The target was a Rap1a immunity protein domain-containing protein from Rhodobacterales.

Target sequence: MRKFTLLAALSLALTAGTADARKTYSGTEAAALRCAAILSVVPTAASKVGLISQKDVSLFHLMSGLILTKYVSGNERQKANAFKTVTQRYSSQEHVRDFQTKAKTCLRQFPI

Starting nanobody, numbered sequentially along the chain: EVQLVESGGGLVQAGGSLRLSCVASGITDDIDFIAWYRQPPGNERDWVATILNKLLFYADSVKGRFTVSRDNAKNTLYLQMNSLEPEDTATYYCWDPFNFIWGQGTLVTVSS

Predicted structure:
Amino acid sequence: MRKFTLLAALSLALTAGTADARKTYSGTEAAALRCAAILSVVPTAASKVGLISQKDVSLFHLMSGLILTKYVSGNERQKANAFKTVTQRYSSQEHVRDFQTKAKTCLRQFPI
Amino acid sequence: EVQLVESGGGLVQAGGSLRLSCVASGITDDIDFIAWYRQPPGNERDWVATILNKLLFYADSVKGRFTVSRDNAKNTLYLQMNSLEPEDTATYYCWDPFNFIWGQGTLVTVSS
Repeated sequence: MRKFTLLAALSLALTAGTADARKTYSGTEAAALRCAAILSVVPTAASKVGLISQKDVSLFHLMSGLILTKYVSGNERQKANAFKTVTQRYSSQEHVRDFQTKAKTCLRQFPI
Repeated sequence: EVQLVESGGGLVQAGGSLRLSCVASGITDDIDFIAWYRQPPGNERDWVATILNKLLFYADSVKGRFTVSRDNAKNTLYLQMNSLEPEDTATYYCWDPFNFIWGQGTLVTVSS
């Protein structure tokens, strides 16, 4: 009884916490989230293998953060959860392909 | 397809000025994120300056002496270098971190 009550209470607390921090994004805001993700994930990976400098990575991260600030609604917790979800939704290969084909389009669509 | 070609390097006395050009060919969009790097003889490449959309960033060693500007009609990025010092002697490169493309470089020699 107490174990099931604890599990049920923990499940409700986790659901309530994640539901309070959870926000569904669509349309333009979903596109902005995708853009922020590819502009963060791919440069980070490229830096780890020496393809770009730490200065370049920091500027890509600034670009990603500015897109999240200007074009994605919600509080910081909601944006962080959505960003994590979008990052995890795609494979590394999909991230790289999208960066190569879409990264410059992101700046046109979401000027910073 | 995308190519970067630097020009404008040469020999100049300390205190002089040079303007470098970086022509981006094969780009159909405005220049959004291009950087200037330099490689002093026998040393690693060092970051000099970056244009990111409307934002300009400079290394501390060149602030107040170097200015980046852009002419989108010509797909050209400029580096105006004033008050040149012998320590500015290097091969200067432009770098496109979206396409992972370096230019061939242009040599600047500053004599004392």

All structures and binding effects described here were predicted by computation, and none was measured.

## Variant 1: W95N

W95N replaced a CDR3 tryptophan that lay against target I52 and hydrogen-bonded to target D56. The variant ranked lower than the parent, here the starting design. N95 only grazed D56, and several binder contacts elsewhere were lost. Asparagine probably lacked the size to cover I52 while reaching the carboxylate.

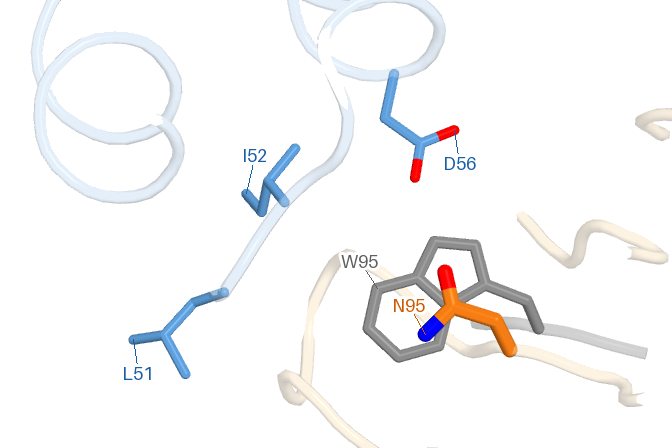
W95N near target L51, I52 and D56, with the old side chain gray, the new one orange and target residues blue. Here and below, any dashes link polar atoms that lie close in one sampled model; only those that persist from model to model count as bonds in the text.

## Variant 2: L52H

In CDR2, L52H changed a leucine that rested on target M63. Predicted binding was greatly reduced, and the complex could not be modelled reliably. A polar, rigid imidazole may be a poor partner for the nonpolar methionine side chain.

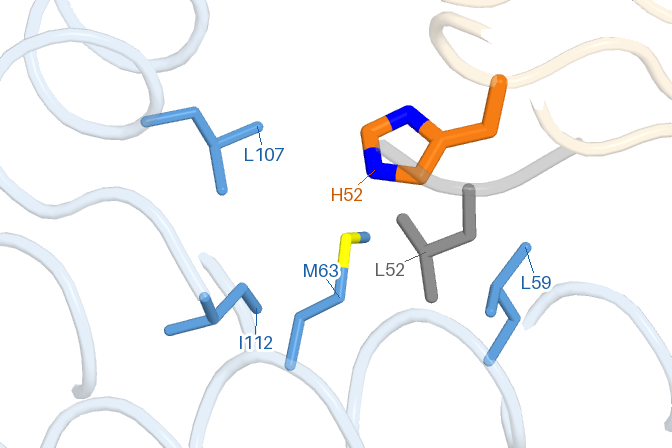
L52H beside target L59, M63, L107 and I112.

## Variant 3: L55V

L55V shortened a CDR2 leucine that only brushed target L66. This variant ranked far lower, with no dependable binding geometry. So faint a contact did not explain the loss, although a β-branched valine might have disturbed the loop's conformation.

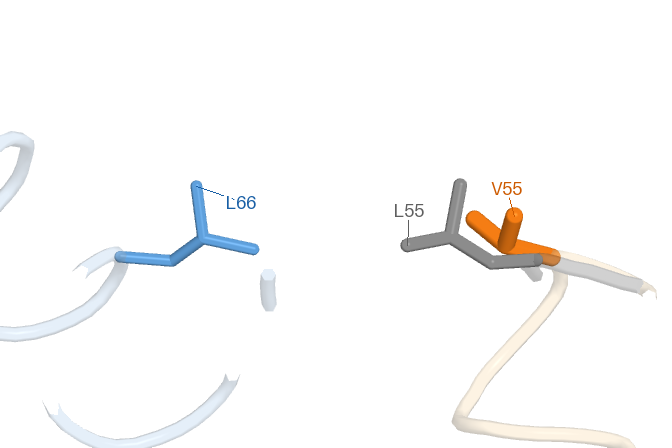
L55V and target L66, with the variant laid onto the parent's pose.

## Variant 4: N53H

N53H altered a CDR2 asparagine in marginal contact with target I112. Predicted binding was essentially unchanged, and the parent was kept. H53 remained just as loosely associated with I112, so the ring apparently added nothing useful. Binder D32 lost its contact with target L107 at no evident cost.

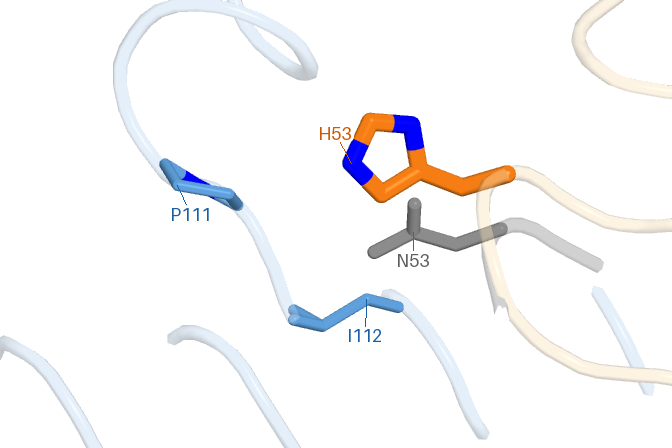
N53H next to target P111 and I112.

## Variant 5: N99F

CDR3 residue N99, which scarcely reached target K104, was replaced in N99F. The edit was expected to hurt binding. F99 did lie against K104, but binder F57 lost touch with target L62. An aromatic ring can cover a lysine's aliphatic stem yet offers no opposite charge, which may have made the added contact a poor trade.

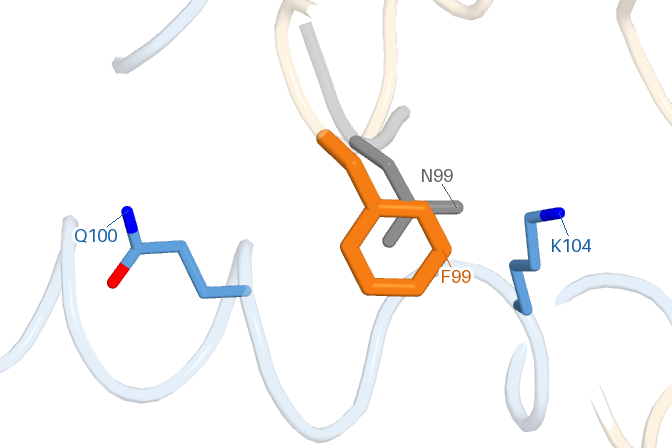
N99F with target Q100 and K104.

## Variant 6: P97K

P97K replaced the CDR3 proline seated against target F60. Predicted binding fell sharply, and the nanobody's placement became uncertain. Lysine probably removed a useful backbone constraint while bringing a long, charged side chain to a site suited to a compact nonpolar one.

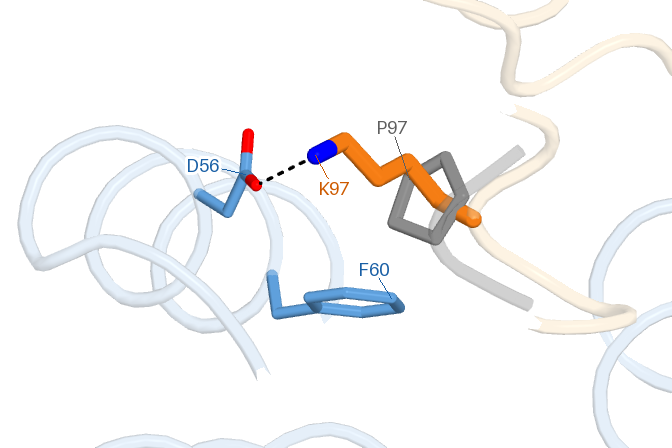
P97K near target D56 and F60.

## Variant 7: L52G

L52G removed the CDR2 side chain that contacted target M63. The variant ranked far below the parent and yielded no trustworthy complex. Glycine leaves the methionine uncovered and can loosen the loop. Together with L52H, this suggested a need for nonpolar bulk here.

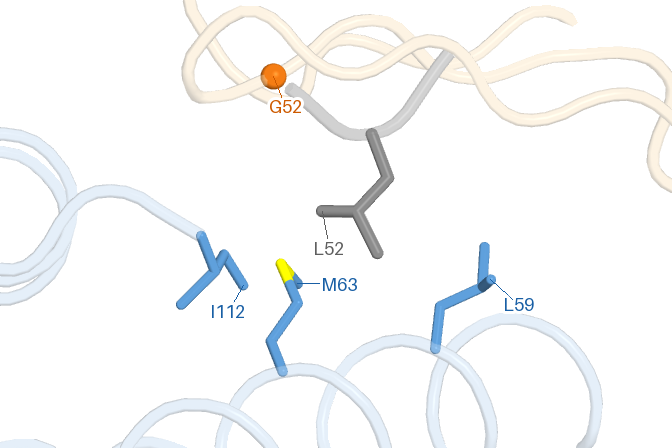
L52G with target L59, M63 and I112.

## Variant 8: D30S

D30S changed a CDR1 aspartate that had no persistent contact with the target. It ranked level with the parent and was not adopted. S30 also stayed clear of the target, consistent with a peripheral position where the charge mattered little.

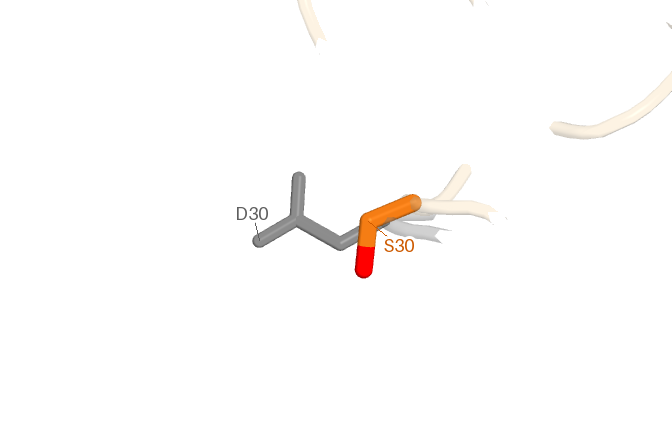
D30S, with no target residue close enough to be drawn.

## Variant 9: P97W

P97W put tryptophan in place of the CDR3 proline adjoining target F60. Predicted binding was much reduced. W97 touched target P43, I52, D56, F60 and F99 and hydrogen-bonded to D56, but the nanobody shifted. Binder W95 lost its own bond to D56, and binder F33 left target L59. The large ring seemed to gain its contacts by displacing established ones.

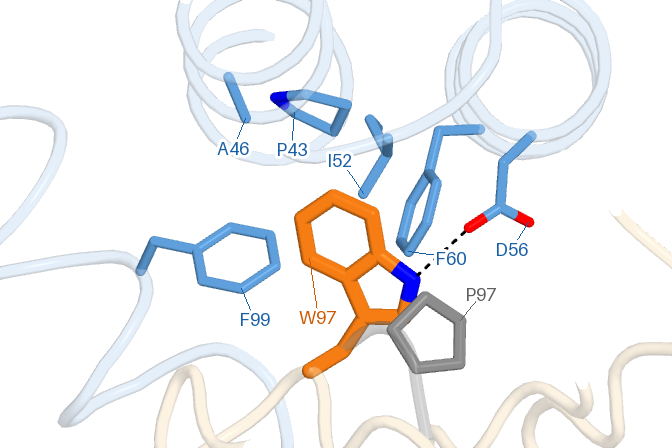
P97W among target P43, A46, I52, D56, F60 and F99.

## Variant 10: F57N

The CDR2 phenylalanine replaced in F57N covered target L59 and L62. The variant ranked lower. N57 made no lasting contact, and the nanobody moved, with binder F33 leaving L59 for target K104 and L107. The phenyl ring had probably helped hold the binder in register on the leucines.

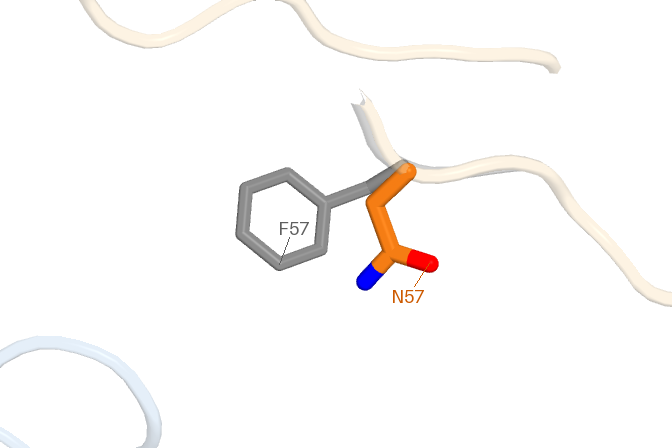
F57N, with the parent laid onto the new pose and no target residue close enough to be drawn.

## Variant 11: F100P

F100P replaced a CDR3 ring nestled against target A46, L51 and I52. This was expected to hurt binding severely. P100 did not engage the target steadily, and the hydrogen bond from binder W95 to target D56 disappeared. Proline likely both vacated a hydrophobic patch and distorted the loop.

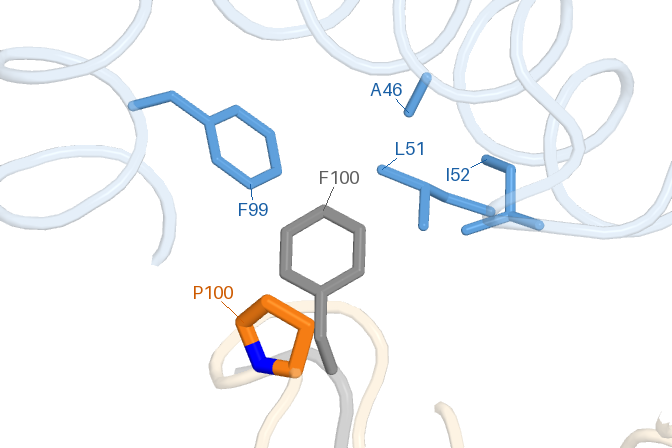
F100P facing target A46, L51, I52 and F99.

## Variant 12: F57Q

F57Q substituted glutamine for the CDR2 ring lying on target L59 and L62. Predicted binding was reduced. Q57 formed a hydrogen bond to target K55 but gave up both leucines. As with asparagine, a polar amide appeared unable to replace the hydrophobic contact.

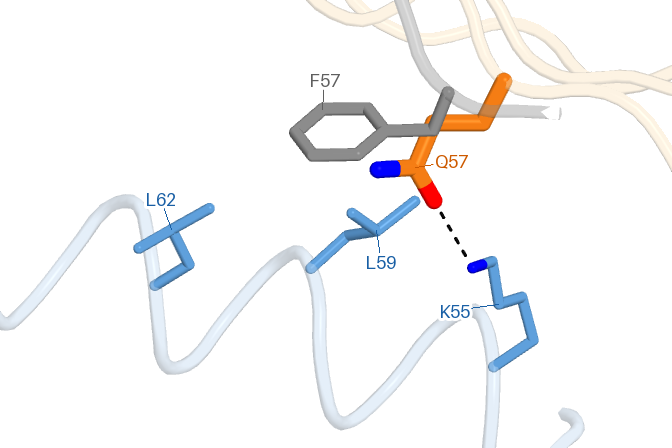
F57Q near target K55, L59 and L62.

## Variant 13: D29E

D29E lengthened a CDR1 aspartate that lay against target R108 and formed a salt bridge with it. The ranking was about the same, so the parent stood. E29 preserved both interactions, suggesting that the flexible arginine could accommodate either acid.

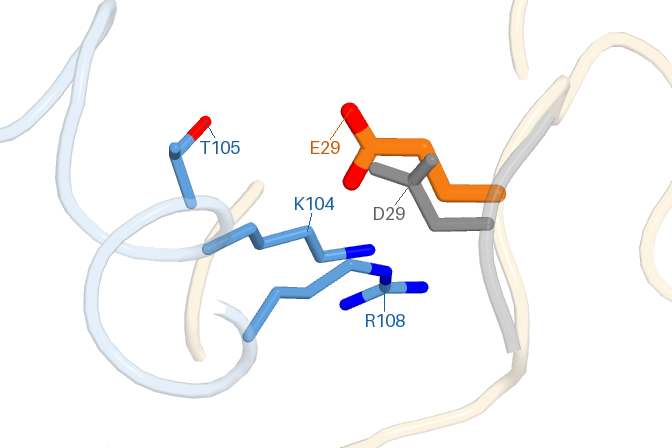
D29E alongside target K104, T105 and R108.

## Variant 14: F57W

F57W enlarged the CDR2 aromatic side chain that met target L59 and L62. It ranked far lower, and no reliable docking arrangement emerged. The indole may have been too bulky. With both amides also disfavored, this position appeared to select for size as well as nonpolar character.

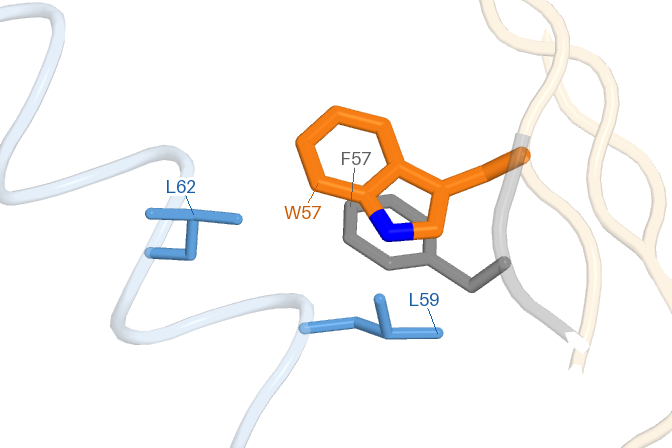
F57W with target L59 and L62.

## Variant 15: D32E/N99D

D32E/N99D combined edits to CDR1 D32, which contacted target L107, and CDR3 N99, which grazed target K104. Predicted binding was improved, and this variant became the parent. E32 kept the L107 contact, while D99 formed a salt bridge with K104. Charge pairing was a plausible contributor, particularly given the N99F result, but neither edit was tested alone, so the gain could not be assigned.

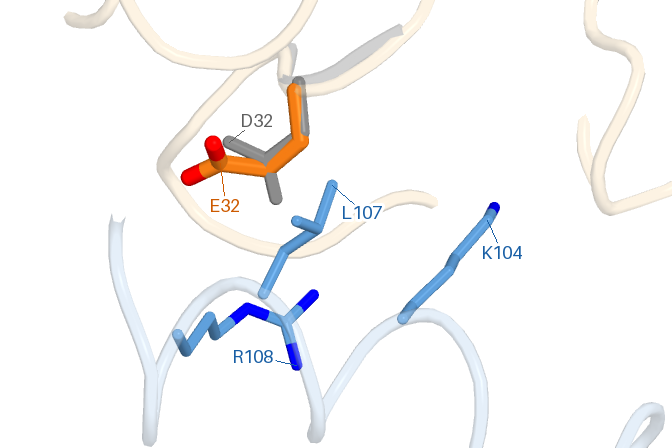
D32E near target K104, L107 and R108.

## Variant 16: F98L

F98L reduced a CDR3 side chain that, in the new parent, touched target L39, F60, M63, F99, A103, K104 and L107. The variant ranked higher and was carried forward. L98 retained only F60, K104 and L107, and binder D96 lost its salt bridge to K104, while binder F100 gained contact with target F99. A smaller, still nonpolar residue may have let the loop settle better, although the contacts alone did not establish this.

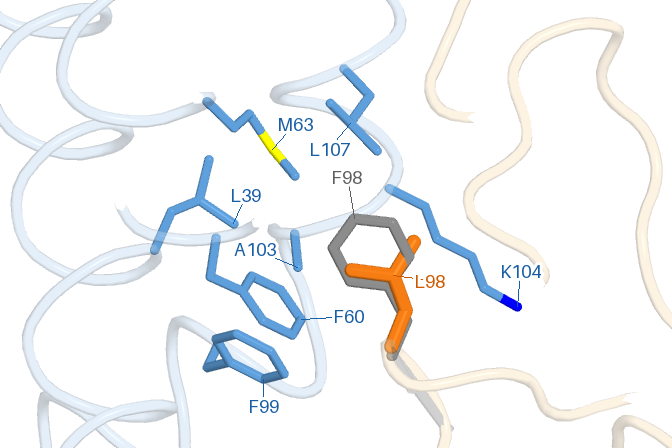
F98L among target L39, F60, M63, F99, A103, K104 and L107.

## Variant 17: N53Q

N53Q extended CDR2 N53, which by this stage rested on target I112 and hydrogen-bonded to its backbone. The edit was expected to help binding and joined the parent. Q53 bonded to the backbones of target L107 and I112 and lay against target P111. The extra methylene probably let the amide span these backbone groups, which histidine had not done in the starting design.

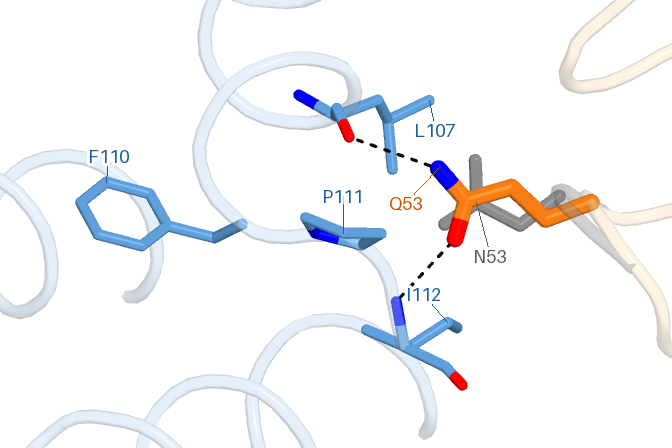
N53Q beside target L107, F110, P111 and I112.

## Variant 18: P97H

P97H introduced histidine at the CDR3 proline that abutted target F60. It ranked below the parent and was dropped. H97 kept the F60 contact and also touched and hydrogen-bonded to target D56. As with tryptophan, that bond did not compensate, suggesting that proline's compactness and backbone restraint mattered more.

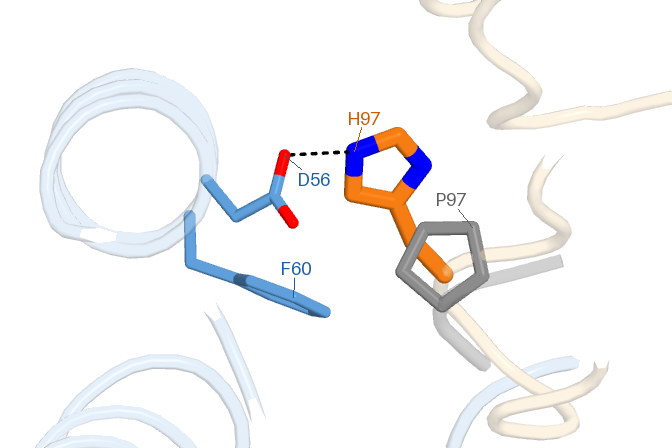
P97H with target D56 and F60.

## Variant 19: L98H

L98H changed the CDR3 leucine in contact with target F60, K104 and L107. Predicted binding dropped steeply, leaving no credible model of the complex. Since both phenylalanine and leucine had been accommodated, burial of the polar imidazole was the likely problem.

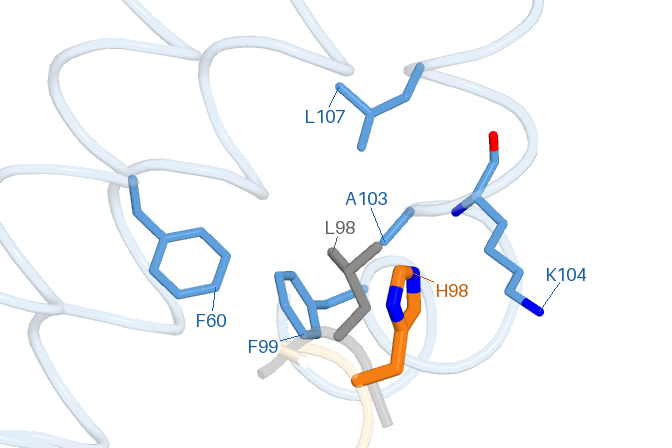
L98H near target F60, F99, A103, K104 and L107.

## Final design and target preferences

The best design was variant 17, carrying D32E/N53Q/F98L/N99D. It ranked far higher than the starting nanobody, and its interface was predicted with confidence.

Final sequence: EVQLVESGGGLVQAGGSLRLSCVASGITDDIEFIAWYRQPPGNERDWVATILQKLLFYADSVKGRFTVSRDNAKNTLYLQMNSLEPEDTATYYCWDPLDFIWGQGTLVTVSS

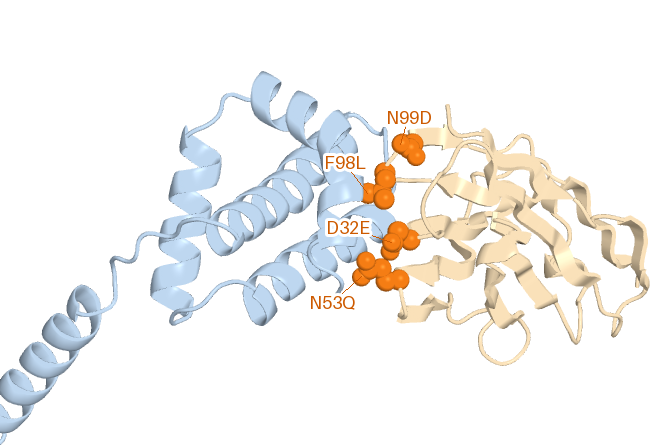
The final complex, with the target pale blue, the binder pale orange and side chains that differ from the start as orange spheres.

The predictions favored closely fitting nonpolar side chains over the target's hydrophobic surface. Binder F100 covered target A46, L51, I52 and F99, and binder W95 combined contact with target I52 and a hydrogen bond to target D56. Binder P97 and L98 met target F60, binder L52 met target M63, and binder F57 spanned target L59 and L62. Binder F33, Y37, W47 and T50 also contributed contacts but were never varied.

Around this core, the modelled interface paired acids at binder positions 29 and 99 with target R108 and K104, respectively. Glutamine was preferred at binder position 53, where it reached the target's C-terminal backbone. Binder position 30 tolerated serine, whereas binder L55 was best left intact despite its slight contact.

The predictions disfavored polar replacements at binder positions 52, 57, 95 and 98, loss of bulk at 52 or 100, tryptophan at 57, phenylalanine at 99 and every tested replacement of P97. Additional contacts or hydrogen bonds were not expected to help when they came at the expense of the hydrophobic fit.